Biochemist: A tyrosine sits in a loop at one side of this site on the protein archease, near a helix bearing both acidic and hydrophobic side chains.

The target sequence is: MRGIVTVHYETFEHESDIGIRGFGQTIEEAFENAAIALYSVMVNVGSIAPRDARTFSVTAPDRELLFVEWLNALLSLSDIEHMVFARFEVIISGMSLTGRAWGEHLDHLRHQPRVEIKAATYHMLSVKKEHDLFVAQCVVDV

The starting minibinder, 69 residues long, is: MSYREDLIVTVTFDVEEEARRPREEREFRLARFFLLQAVRRGLTIEEAIELAYRRFGRRFRPRVEVRRR

Computed backbone of the complex, before any changes:
Amino acid sequence: MRGIVTVHYETFEHESDIGIRGFGQTIEEAFENAAIALYSVMVNVGSIAPRDARTFSVTAPDRELLFVEWLNALLSLSDIEHMVFARFEVIISGMSLTGRAWGEHLDHLRHQPRVEIKAATYHMLSVKKEHDLFVAQCVVDV
Amino acid sequence: MSYREDLIVTVTFDVEEEARRPREEREFRLARFFLLQAVRRGLTIEEAIELAYRRFGRRFRPRVEVRRR
């Protein structure tokens, strides 16, 4: 019955900042779900139509730094493209990550912006497999 | 708009060696990535730098050069 887990991501308070967690049966799923958590902090993530795709690649010397690079690349693309994203695909090969994100141009009325995230940080950074579930987490700087 | 993979974007910063602490080095990596992505996605150098200033602050003082592969 371990495959009946309904929680894919969560957020938590950490002092004056916010932590995010993504869960998955694979490390890629955990990264994808952590990205949903990221956008759930900033906007009404359920209101985002996954219409338009953007693709990018990042590298890092280990999995934990790769997770931070993944999240910060998304934040950069959101600023550059004026977009928010709600669906994600991660492909990891070695220490390279190819990401695809689906979303749309930010609509201040429909998406209901909440908090801006400045960066994903190294605080409480962890990418671990616990039993049969991958968990990726860090604190984001608001 | 199409992503300009044919552009070589070189970013340097006018900062002292003391800014090599891990926290500050992360911020430089983020700013470099941001500027490269912005230029390859169609922003002019001036536009990319202004947007980077809004996100990262004005202390890093980037220089950006672009040439075609």

How do they meet?

Structural biologist: Every structure and change in binding here is computed, not measured. From the binder's first helix, R26 lies against that tyrosine, target Y122, while L30, F33, F34, A38 and R41 cover the target helix. From the second, R55 reaches target D79. Each step makes substitutions in the parent sequence, meaning the best binder so far, and is judged against it.

Biochemist: Does F34L/L43I bind more tightly than the parent sequence?

Structural biologist: No, less tightly, by prediction. Binder F34 rests on target S76, D79 and I80, while loop residue L43 only grazes I80. The variant cannot be placed reliably. Losing the broad aromatic face may be the cost, but neither substitution is isolated.

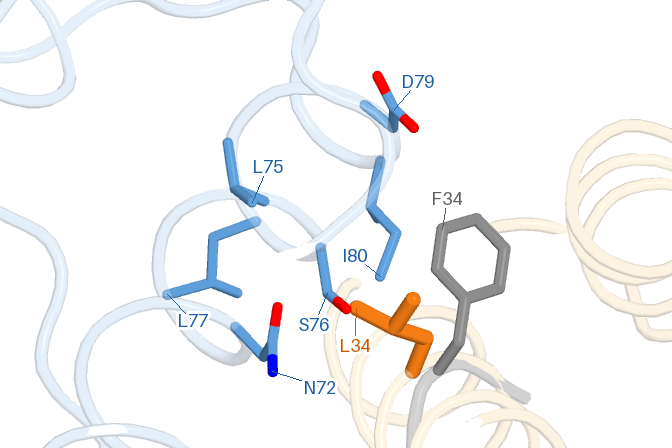
F34L is overlaid on the parent pose near target S76, D79 and I80, with the old side chain gray, the new one orange and target residues blue. The close-ups each come from a single predicted structure, whose polar contacts are dashed; a bond that most other predictions lack is treated as absent in the text.

Biochemist: Is Q37W/L51N an improvement?

Structural biologist: No, it is predicted to be a setback. Binder Q37, on the first helix, brushes target L77 and I80; L51, on the second, brushes D79 and I80. No dependable pose emerges. Tryptophan might crowd the interface, or asparagine might weaken its helix.

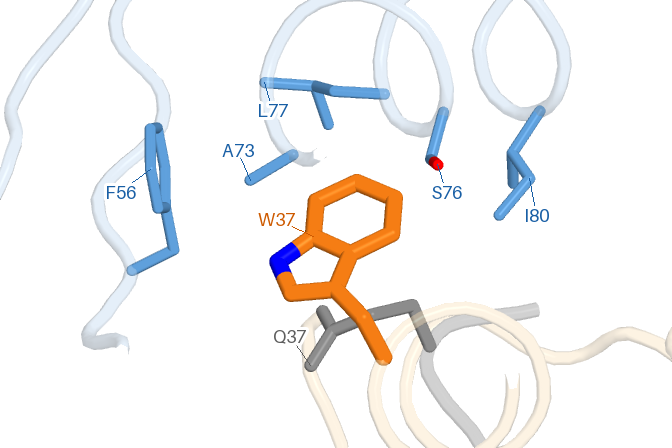
Q37W is shown with target F56, L77 and I80.

Biochemist: What does R55H do to affinity?

Structural biologist: It reduces predicted affinity. The arginine lies against target L75, forms a salt bridge with D79 and hydrogen-bonds to the K118 backbone. The variant's placement is uncertain, but histidine, shorter and mostly neutral, probably cannot do all that.

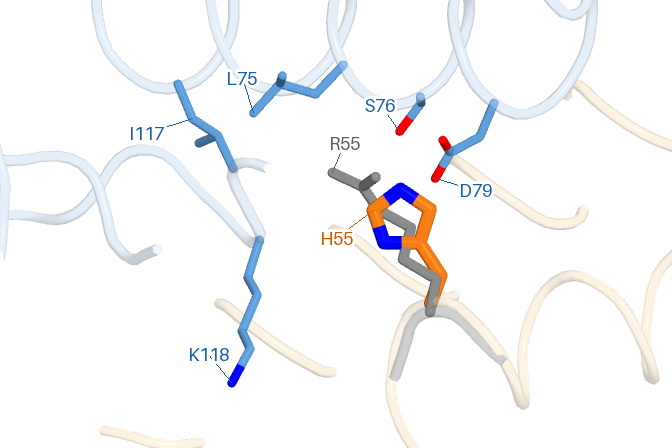
R55H is overlaid on the parent pose near target L75, D79 and K118.

Biochemist: Characterise the binding outcome of R23E.

Structural biologist: Modelled binding is impaired. Binder R23, on the first helix, has no lasting target contact, and the variant has no trustworthy pose, so contacts leave this unexplained.

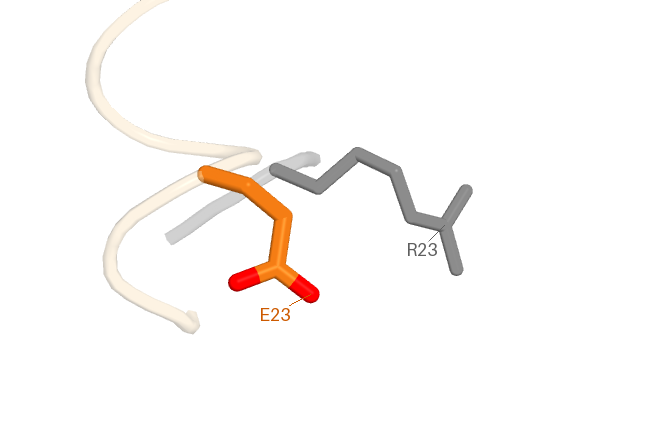
R23E is shown with no target residue near enough to draw.

Biochemist: Would you expect R55Y to destabilise the complex?

Structural biologist: Yes, destabilisation is expected, and the binding geometry becomes unclear. Tyrosine offers bulk and a hydrogen-bonding group, but lacks a positive charge to pair with target D79, which may be what matters.

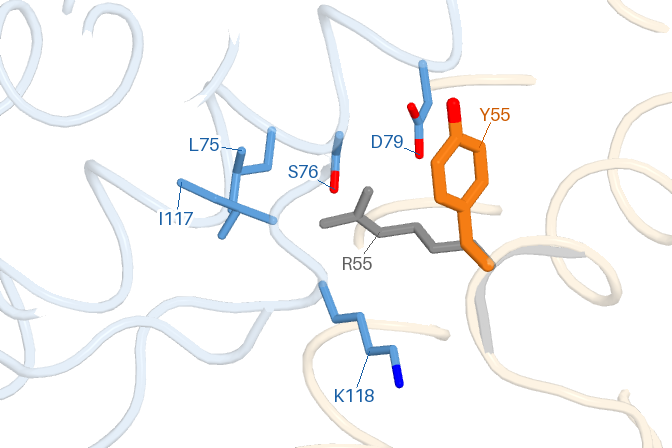
R55Y is overlaid on the parent pose beside target L75, D79 and K118.

Biochemist: Can F34N/A38V be regarded as beneficial?

Structural biologist: No, it is predicted to be detrimental. Both original residues touch target I80, and the variant finds no convincing position. Asparagine removes hydrophobic surface, while branched valine suits a helix less well than alanine. Either could be responsible.

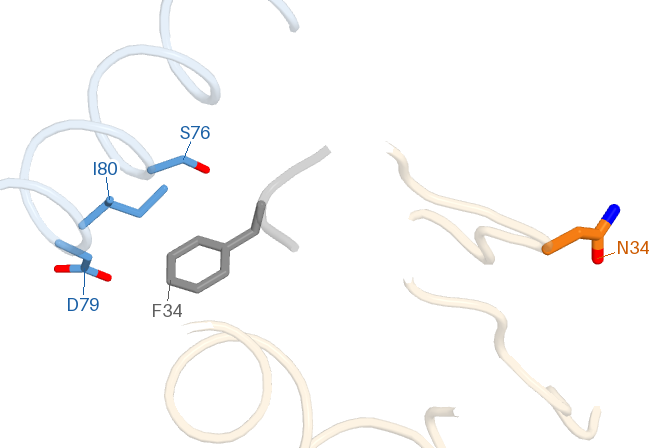
F34N is overlaid on the parent pose near target S76, D79 and I80.

Biochemist: Does R55S bind more tightly than the parent sequence?

Structural biologist: No, computed binding is weaker, with no settled pose. Serine can hydrogen-bond, but is probably too short to reach the target's K118 backbone, and cannot replace the salt bridge.

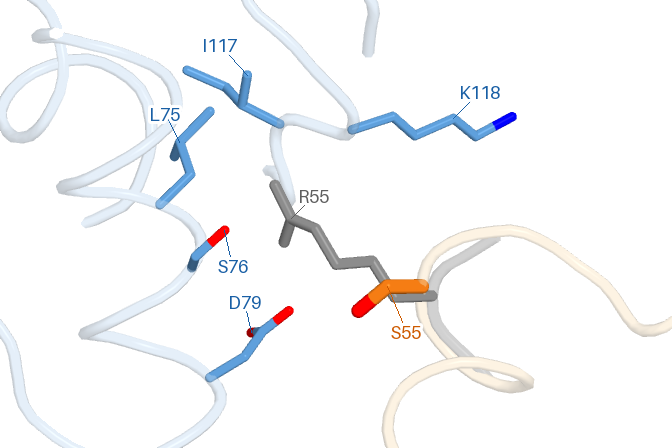
R55S is overlaid on the parent pose near target D79 and K118.

Biochemist: Is R55N an improvement?

Structural biologist: No, it loses ground in the prediction, and its contacts cannot be assigned. Asparagine's amide can donate hydrogen bonds, so polarity alone seems insufficient beside target D79 without arginine's length and charge.

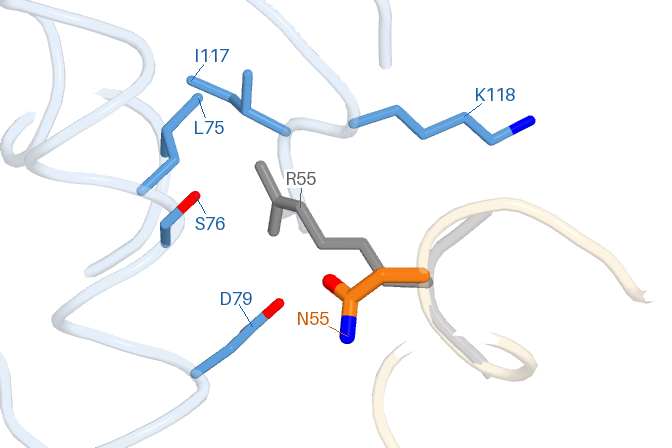
R55N is overlaid on the parent pose beside target L75, D79 and K118.

Biochemist: What does R40L do to affinity?

Structural biologist: It raises predicted affinity, and this variant replaces the starting design as the parent sequence. Neither side chain at this first-helix position steadily touches the target, though binder R26 gains a hydrogen bond to the target's A120 backbone. The effect looks indirect: leucine may ease charge repulsion within an arginine-rich binder.

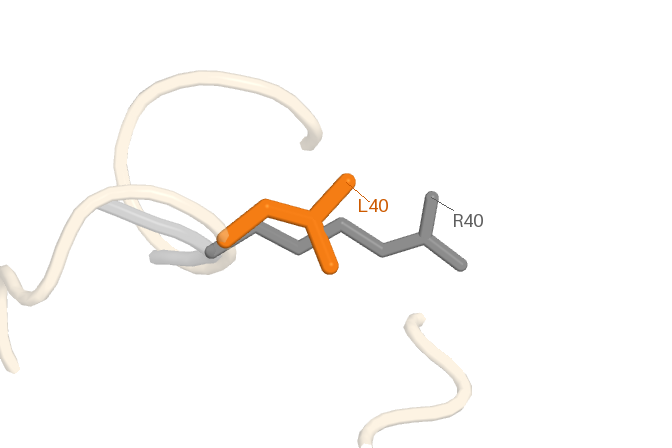
R40L is shown with no target residue within drawing distance.

Biochemist: Characterise the outcome of L30S.

Structural biologist: Predicted binding is greatly improved, and L30S joins R40L in the parent sequence. Leucine presses against target N72, whereas serine only skims N72 and S76. Its neighbours gain packing: binder R26 with target V68, R29 with E69, and F33 with F56. A smaller side chain plausibly lets the whole helix settle closer.

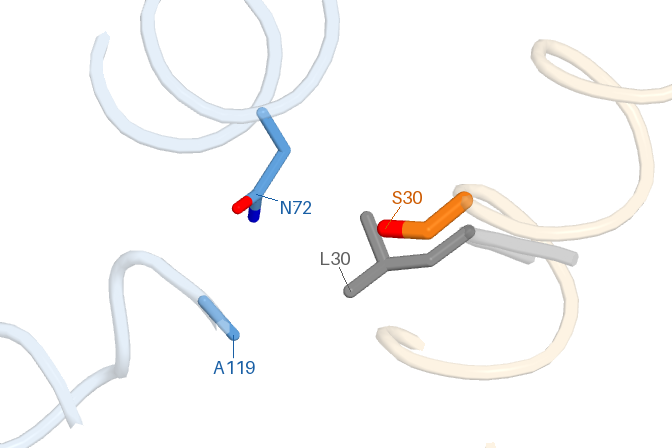
L30S is shown with target N72 and A119.

Biochemist: Would you expect R29Q/F33Q to destabilise the complex?

Structural biologist: Yes, severely, according to the prediction. Binder R29 lies against target E69 and hydrogen-bonds to Y122, while F33 nestles among F56, V58, A73 and S76. The variant has no reliable pose. It gives up both a positive charge beside an acid and a ring in a largely hydrophobic patch, and their costs cannot be separated.

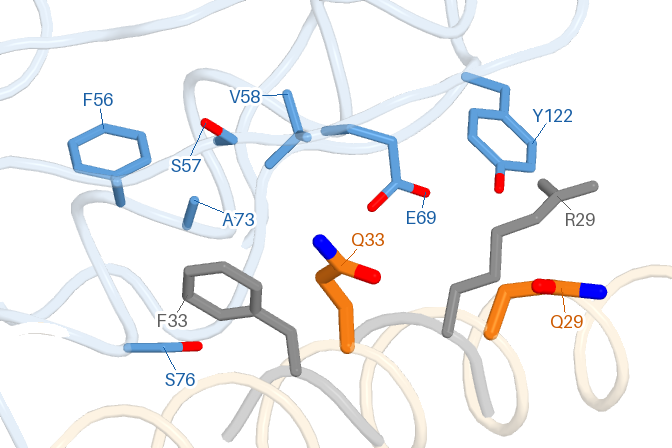
R29Q/F33Q is shown with target F56, V58, E69, A73 and Y122.

Biochemist: Is R41N beneficial for engaging the target?

Structural biologist: No, it is modelled as strongly detrimental. Despite sitting near target R54, binder R41 forms a salt bridge with E81, hydrogen-bonds to the T55 backbone and lies along L77 and I80. Asparagine holds no steady contact, and the binder sits differently. That suggests arginine anchors this end through both its long stem and its charged tip.

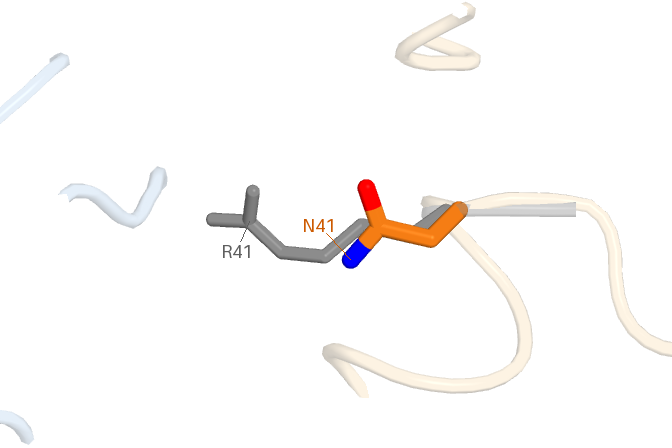
R41N is shown with the parent overlaid on the new pose and no target residue near enough to draw.

Biochemist: Does R26F bind more tightly than the parent sequence?

Structural biologist: No, less tightly in the model. Arginine contacts target V68, T121 and Y122 and hydrogen-bonds to the A120 backbone. Phenylalanine keeps Y122 and adds A119, which apparently does not repay the lost bond and packing.

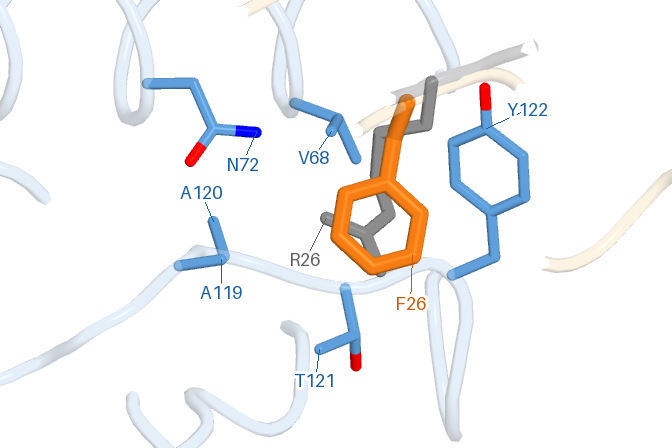
R26F is shown with target V68, A119, A120 and Y122.

Biochemist: Is R55E an improvement?

Structural biologist: No, predicted binding worsens. The links to target L75, D79 and K118 disappear, and in an altered pose glutamate merely grazes I80. Repulsion from D79 may contribute, although neutral replacements also fare worse than arginine.

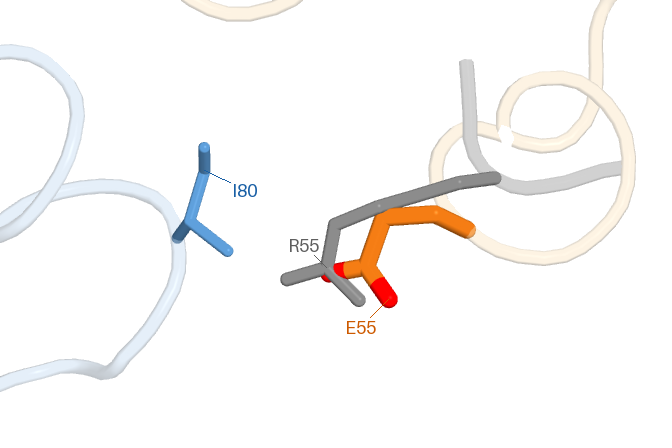
R55E is shown near target I80, with the parent overlaid on the new pose.

Biochemist: What does V15D/R23E do to affinity?

Structural biologist: It raises computed affinity, and both substitutions enter the parent sequence. Binder position 15, in a loop, has no steady target contact before or after. E23, unlike the arginine, rests against target Y122 and hydrogen-bonds to its backbone. That may help, yet R23E alone is unfavourable in the starting design. The difference could lie with V15D, or with the L30S/R40L background.

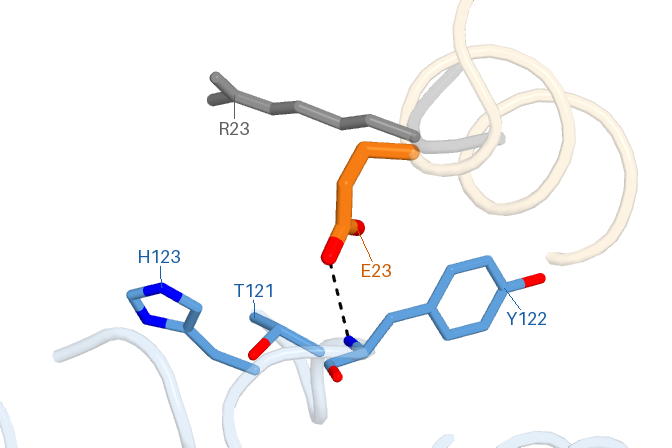
R23E is shown with target T121, Y122 and H123.

Biochemist: Characterise the outcome of Q37E.

Structural biologist: Predicted binding is badly impaired. In this parent sequence, binder Q37 lies against target L77; the variant cannot be positioned with confidence. Glutamate has nearly the same shape, so charge is the likely problem, beside a hydrophobic surface and close to target E81.

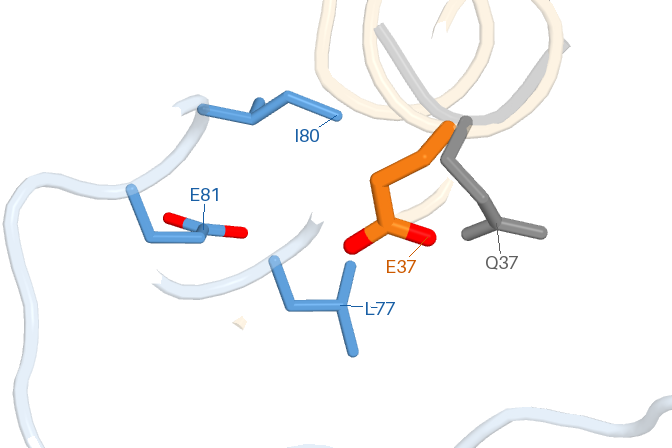
Q37E is overlaid on the parent pose near target L77, I80 and E81.

Biochemist: Would you expect E23D/R55L to destabilise the complex?

Structural biologist: Yes, a large destabilisation is predicted, with no credible pose. The shorter aspartate may miss the target's Y122 backbone, and leucine cannot make arginine's polar links to D79 and K118. The other substitutions at binder position 55 cast suspicion on R55L, but the share of each is unknown.

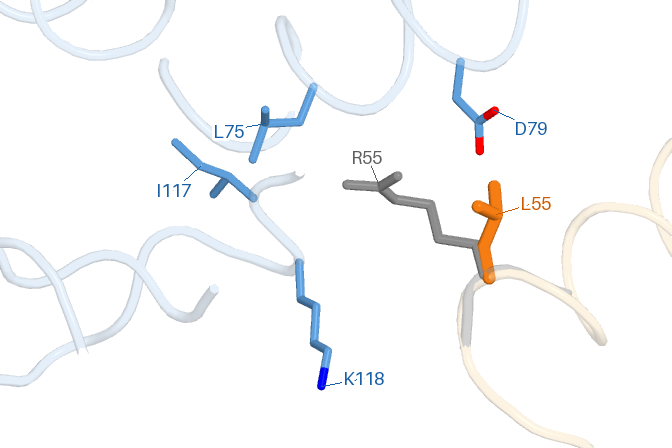
R55L is overlaid on the parent pose near target L75, D79 and K118.

Biochemist: Which design comes out best overall?

Structural biologist: The one carrying V15D/R23E/L30S/R40L, which has a confidently modelled interface and is predicted to bind far better than the start.

Its sequence is: MSYREDLIVTVTFDDEEEARRPEEEREFRSARFFLLQAVLRGLTIEEAIELAYRRFGRRFRPRVEVRRR

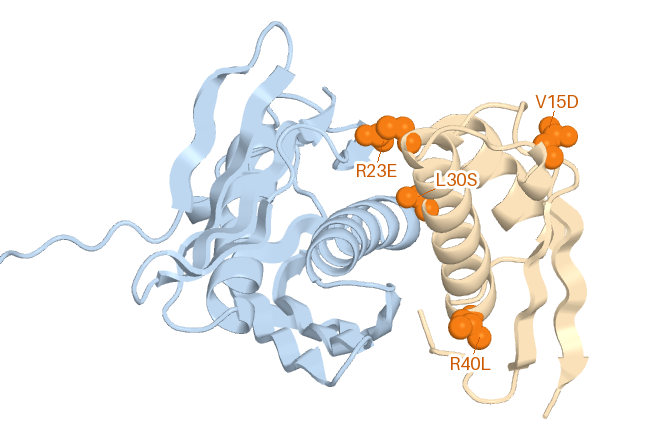
The whole final complex is shown with the target pale blue, the binder pale orange and side chains differing from the start as orange spheres.

Biochemist: What does this target want from a binder?

Structural biologist: The predictions favor arginines at binder positions 26, 41 and 55, each combining packing with a hydrogen bond to the target backbone. R41 and R55 also pair with target E81 and D79, as R29 does with E69. Binder F33 and F34 supply aromatic cover around target F56 and I80, although they are only replaced alongside other substitutions.

The predictions also favor a small serine at binder position 30, neutral glutamine at 37, leucine at 40 and, in that setting, D15 together with E23, which meets target Y122. They argue against leucine's bulk at 30, a negative charge at 37, and trading the anchoring arginines for side chains without their reach and positive charge.